Student: What surface does this minibinder cover on its target, a bacterial DapH/DapD/GlmU-related protein?

The target sequence is: MLGQIDFGAKAGVPRIGDNVFLGTNSIVVGKIQIGNDVLIAPGAYVNFDVPDHSIVIGNPGKIIAKQNATRGYIASPVED

The 69-residue starting binder is: SALRHIVMPFQSPGGPIYTAFAYSSERELRRQIRATIRQMRSILRNNPNVSPDDRDVLRDAIRQLERML

Here is the predicted structure of the unmutated complex.
């Protein structure tokens, strides 16, 4: 879905990495980069870059480093 | 019924904005949209770190969300 954003931004679509979960009522705004394995908690406000393996909580958002941050929030694809 | 989770991207000249909704009914979806609108308005009113471009993005997102109600 995110790969079809074309309002003048061409290469900006992969600014959201793999395994990113946005909690309900979260707000992510601006030309920012969010890495892989990131959980944006419900209600969090994010207007900053987020590194891989993170949870963001709160408004304003606070980054907490966490391996496997999105475990249990993102349905696994079919893999062997 | 099953809980659904959707990501809603909004694109504007000031940059992208994303939000998400978790809901199990149309009534609950509307409730979550209203809650997100309230949060966006609170950010506009109370957060001093919002740039002018991000303010425009938030205002446009509010308008689009209101059309969904």
């Amino acid at each position: 879905m995110l790969g079809q954003i074309d309002f003048g931004a061409k290469a900006g679509v992969p600014r959201i990495g793999d395994n990113v979960f946005l909690g309900t009522n979260s707000i992510v705004v601006g030309k920012i980069q969010i890495g892989n394995d990131v959980l944006i908690a419900p209600g969090a406000y994010v207007n900053f870059d987020v590194p891989d393996h993170s949870i963001v909580i709160g408004n304003p958002g606070k980054i907490i480093a966490k391996q496997n941050a999105t475990r249990g929030y993102i349905a696994s694809p079919v893999e062997d | 019924s099953a809980l659904r989770h959707i990501v809603m991207p909004f694109q504007s000249p000031g940059g992208p904005i994303y939000t998400a909704f978790a809901y199990s009914s149309e009534r609950e979806l509307r409730r979550q949209i209203r809650a997100t609108i309230r949060q966006m308005r609170s950010i506009l009113r109370n957060n001093p770190n919002v740039s002018p471009d991000d303010r425009d993005v938030l205002r446009d997102a509010i308008r689009q969300l209101e059309r969904m109600l």

Tutor: It covers a stretch of strands and loops offering both backbone hydrogen bonds and hydrophobic side chains. The binder's second strand pairs with the backbone at target N25 and V28, its first strand meets target F21 and L22, and its helices reach target N25, I27, V29 and Y45. All structures and binding outcomes here are computed predictions, not measurements.

Student: What does G14S do in the binder's loop?

Tutor: The variant is predicted to bind more tightly and becomes the reference, the design that further changes build on. Neither glycine nor serine holds a steady target contact here, so contacts don't explain the gain.

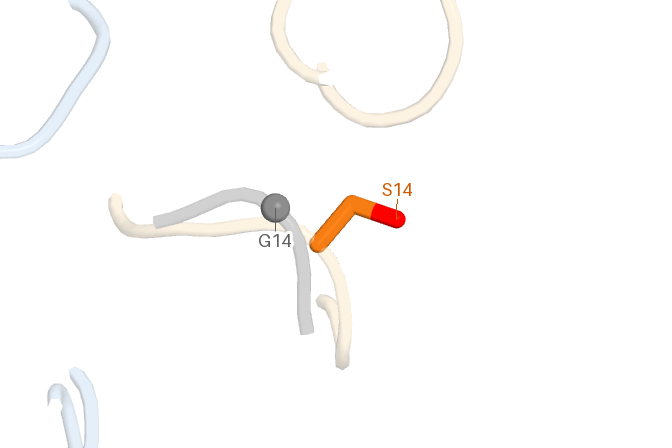
G14S, with no target residue near enough to draw; close-ups show old side chains in gray, new ones in orange and target residues in blue. Dashes in these pictures mark polar contacts in a single prediction; the text follows the consensus of the predictions, so the two can differ.

Student: And A20G/T36N?

Tutor: Predicted affinity is far lower, and the binder cannot be placed reliably. In the reference, A20 on the second strand rests against target L22 and pairs with the backbone of target N25, while T36 on the first helix also hydrogen-bonds to N25. Glycine may loosen the strand, but either change could be responsible.

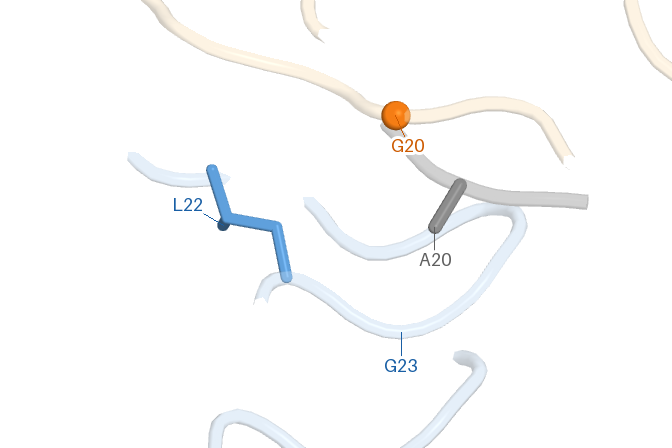
A20G beside target L22 and G23.

Student: How does I17Y/D54A fare?

Tutor: The modelled interaction gets much weaker, with no dependable structure. I17 on the second strand had touched target I27 and V29, and D54 on the second helix had met V29. Tyrosine might crowd this patch, or alanine leave it less covered.

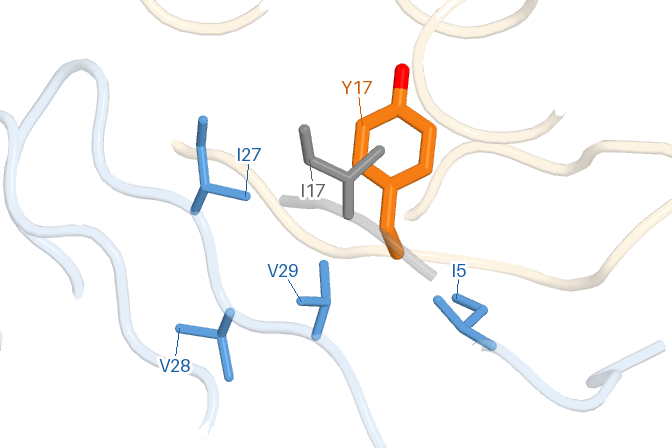
I17Y with target I5, I27, V28 and V29.

Student: What about V7P/A20P?

Tutor: It is computed to be strongly unfavorable, and the binding geometry is uncertain. V7 on the first strand and A20 both lay against target L22. Proline lacks a backbone amide hydrogen and fits strands poorly, so it plausibly disrupts their pairing.

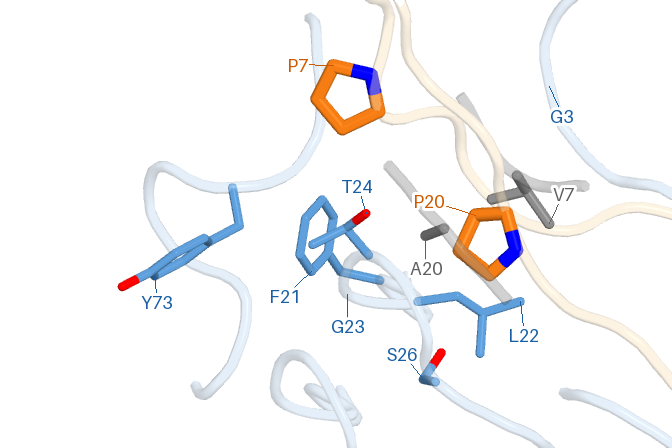
V7P/A20P with target residues including F21, L22 and T24.

Student: What happens with A20L/D54A?

Tutor: This is predicted to bind far more weakly, without a trustworthy placement. Leucine adds bulk beside target L22, while alanine shortens the side chain that reached target V29. Their effects cannot be separated.

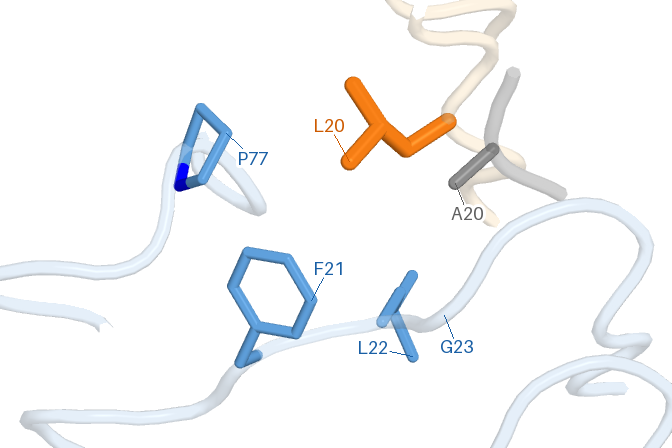
A20L laid onto the reference pose, near target F21, L22, G23 and P77.

Student: And serines at those positions, A20S/D54S?

Tutor: Predicted affinity is again much lower, and no clear arrangement emerges. A hydroxyl may suit target L22 less than alanine's methyl does, or S54 may fall short of target V29.

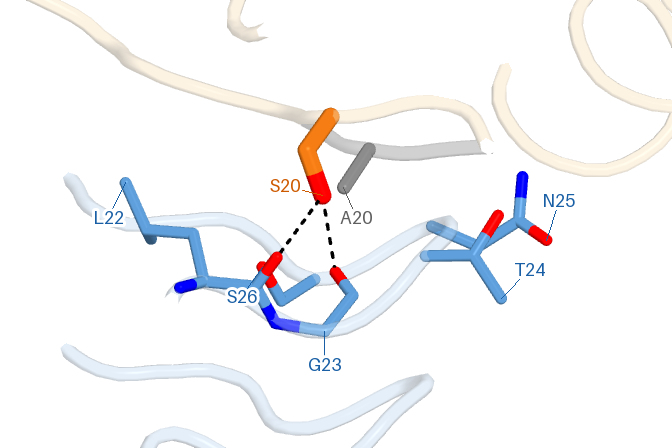
A20S alongside target L22 through S26.

Student: What does P16S/Q32Y give?

Tutor: Predicted binding is essentially unchanged, so the reference still carries only G14S. On the second strand, P16 touched and hydrogen-bonded to target G30; serine instead pairs with the backbone of target G12 and touches V13. On the first helix, Q32's hydrogen bonds to target T24 and N25 give way to tyrosine lying against N25. Gains and losses may cancel.

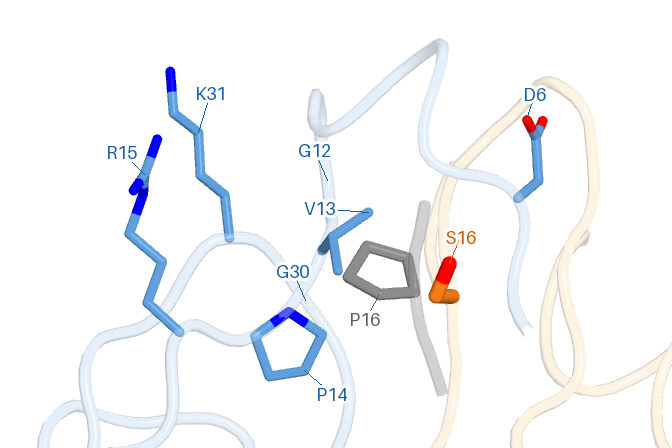
P16S with target residues including G12, V13 and G30.

Student: What about T19Q alone?

Tutor: That change is predicted to weaken binding greatly, leaving the complex ill defined. T19, on the second strand, hydrogen-bonds to the backbone of target S26. Threonine favors strands and holds its hydroxyl close to the chain, a geometry that the longer glutamine probably cannot reproduce.

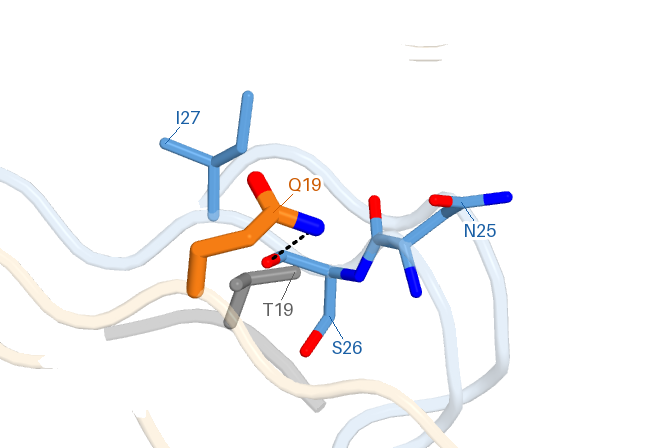
T19Q next to target N25, S26 and I27.

Student: And Q39R/I43A, on the first helix?

Tutor: The modelled interaction gets far weaker. Arginine keeps glutamine's hydrogen bond to the backbone of target G43, leans against that residue and adds a bond to target N25. Alanine, however, only grazes target Y45, where isoleucine sat snugly. Elsewhere, binder P16 gains contact with target V13, and binder Q32 loses its backbone bond to N25. Lost hydrophobic contact may outweigh the additions, though neither change is isolated.

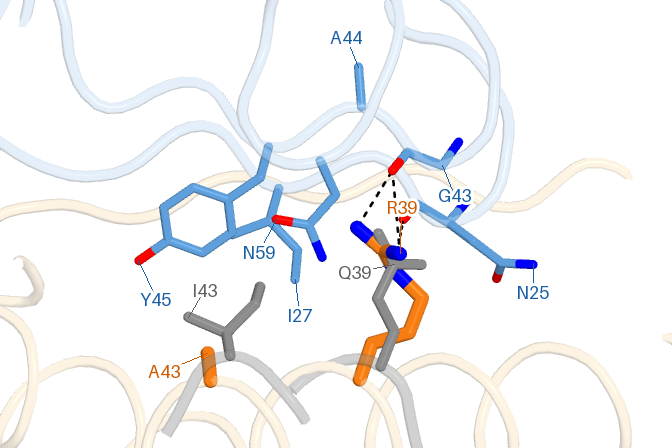
Q39R/I43A with target residues including N25, G43 and Y45.

Student: How about V7L/T36F?

Tutor: It is computed to be highly unfavorable, with no reliable picture of the new contacts. Leucine reshapes the side chain beside target L22, and phenylalanine cannot supply threonine's hydrogen bond to target N25. Either could matter.

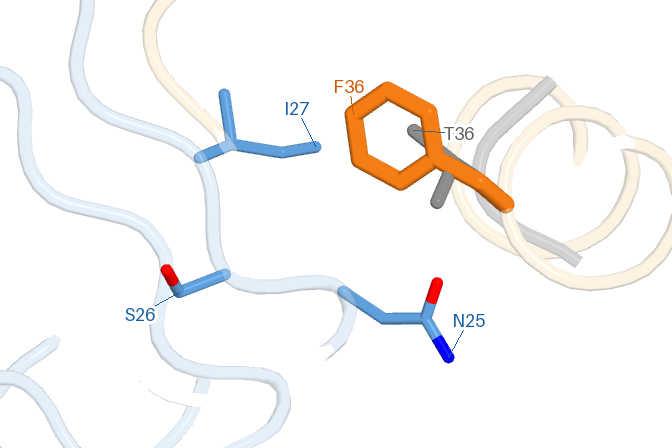
T36F near target N25, S26 and I27.

Student: And T36S/D54M?

Tutor: The variant is predicted to bind much more weakly, and its position on the target is unresolved. Serine keeps a hydroxyl that might reach target N25 but drops the methyl, while methionine replaces a short, charged side chain beside target V29. The old contacts don't reveal which is costly.

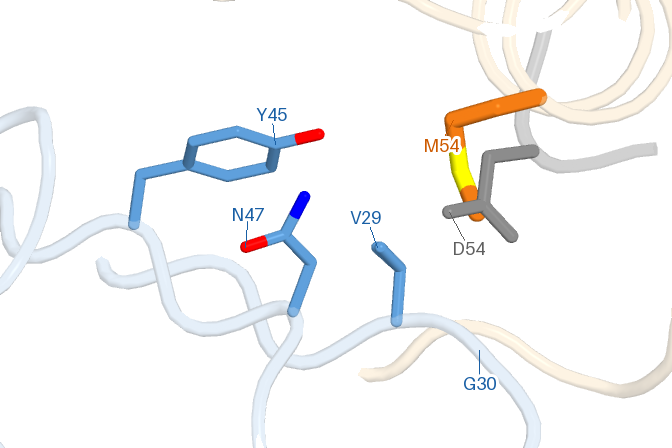
D54M with target V29, G30, Y45 and N47.

Student: What does F21Y do on the binder's second strand?

Tutor: Predicted affinity is lower. Both rings only skim target T24 and N25, so the effect seems indirect. Binder Y18 loses contact with target I16, and the hydrogen bonds from binder T19 to target S26 and binder Q32 to target T24 disappear. A new contact between binder T36 and target I27 apparently doesn't compensate.

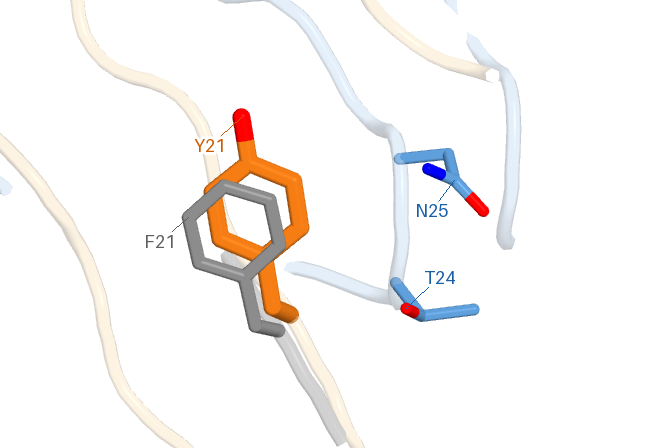
Binder F21Y beside target T24 and N25.

Student: What about I17L/L58I?

Tutor: This pair is predicted to strengthen binding and joins G14S in the reference. L17 covers target I27 and V29 as isoleucine did, while position 58, on the second helix, swaps a faint contact with I27 for one with V29. Binder V7 leaves target L22, and binder Q32 loses its bond to target T24. A better hydrophobic fit is possible, but the contacts offer no clear explanation.

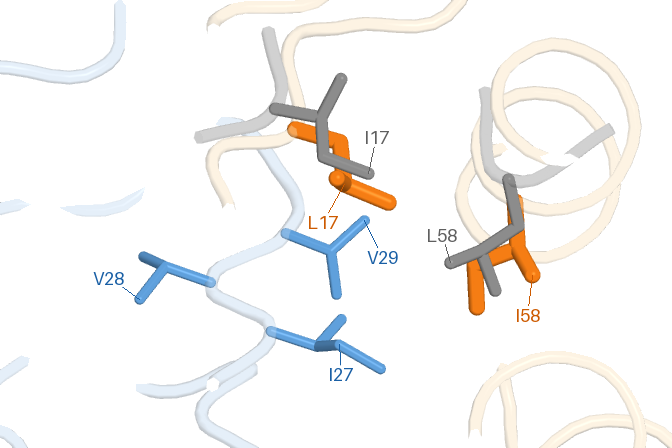
I17L/L58I with target I27, V28 and V29.

Student: How does A20F/Q39S compare?

Tutor: It is predicted to bind far more weakly. F20 keeps alanine's contacts with target L22 and N25 and also reaches target I5. Serine gives up glutamine's hold on target I27 and G43, merely brushing I27 and N59. Binder H5 loses its bond to target L22 and binder V57 leaves target V29, although binder Q32 regains target T24 and T36 meets target I27. The ring may displace its neighbors, or the serine may be too short.

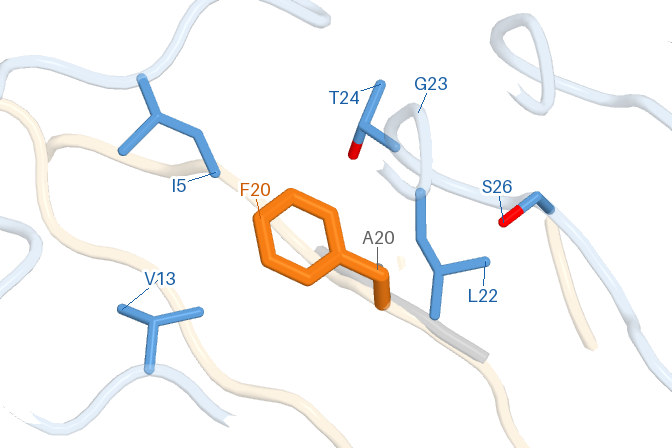
A20F, with the old binder laid onto the new pose, near target residues including I5 and L22.

Student: And P16V/A35E?

Tutor: The modelled interaction gets stronger, so both changes enter the reference. P16 had met target P14 and G30; valine instead pairs with the backbone of target G12 and nestles against V13. On the first helix, E35 lies against target N25, which alanine hardly reached. The binder shifts: V7 regains target L22, Q32 bonds to target T24, and Q39 lets go of target I27 and G43. Valine's preference for strands or glutamate's reach could be helping.

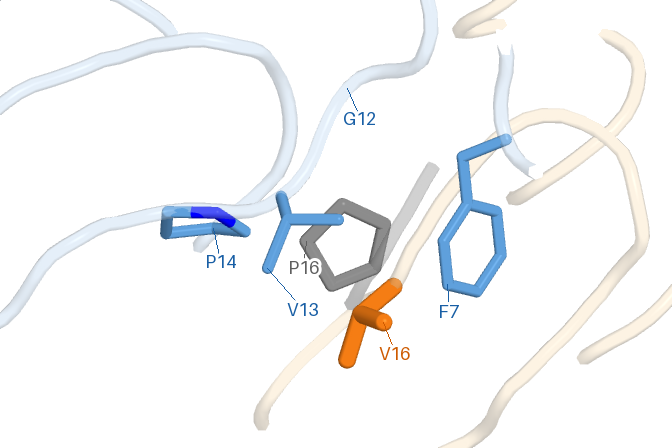
P16V, with the old binder laid onto the new pose, near target F7, G12, V13 and P14.

Student: What does Y18R do?

Tutor: It is computed to be unfavorable, so the reference stands. Arginine preserves the second strand's backbone bond to target V28 but loses tyrosine's contacts with target P14 and I16. That nonpolar patch probably suits a ring better than a flexible, charged chain.

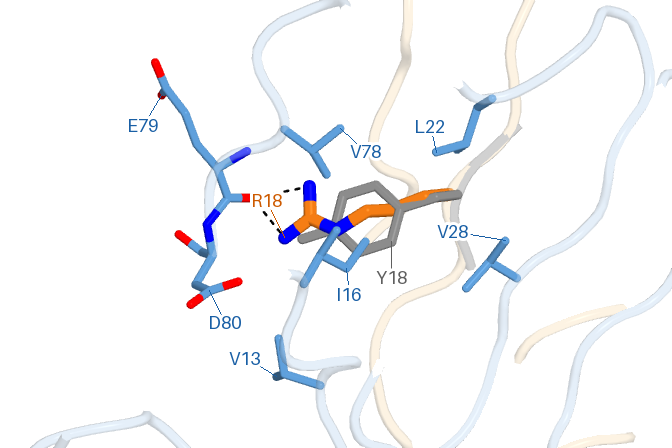
Y18R with target residues including V13, I16 and V28.

Student: Which design comes out best overall?

Tutor: G14S/P16V/L58I combined with I17L/A35E, whose predicted affinity is far higher than the start's and whose interface is confidently modelled. Its S14 now also pairs with the backbone of target G12.

Its sequence is: SALRHIVMPFQSPSGVLYTAFAYSSERELRRQIRETIRQMRSILRNNPNVSPDDRDVIRDAIRQLERML

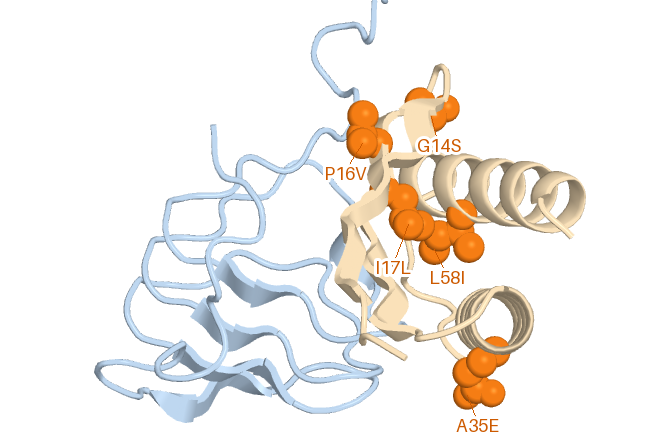
The whole final complex, with the target pale blue, the binder pale orange and side chains that differ from the start as orange spheres.

Student: So what does this target want from a binder?

Tutor: The predictions favor a strand that hydrogen-bonds along target G12, N25, S26 and V28. It carries valine at 16 against target V13, an aliphatic side chain at 17 over I27 and V29, tyrosine at 18 against P14 and I16, threonine at 19, and alanine at 20 beside L22. Around it, binder H5 and V7 cover target F21 and L22, polar Q32, E35 and T36 surround target N25, hydrophobic M40 and I43 cover target I27 and Y45, and D54 and V57 meet target V29.

Single changes argue against glutamine at binder position 19, arginine at 18 and tyrosine at 21. Every variant replacing binder A20, T36, Q39 or D54 is predicted to bind far more weakly, as is the one with two new strand prolines, but those changes come in pairs, so caution about any one position is an inference.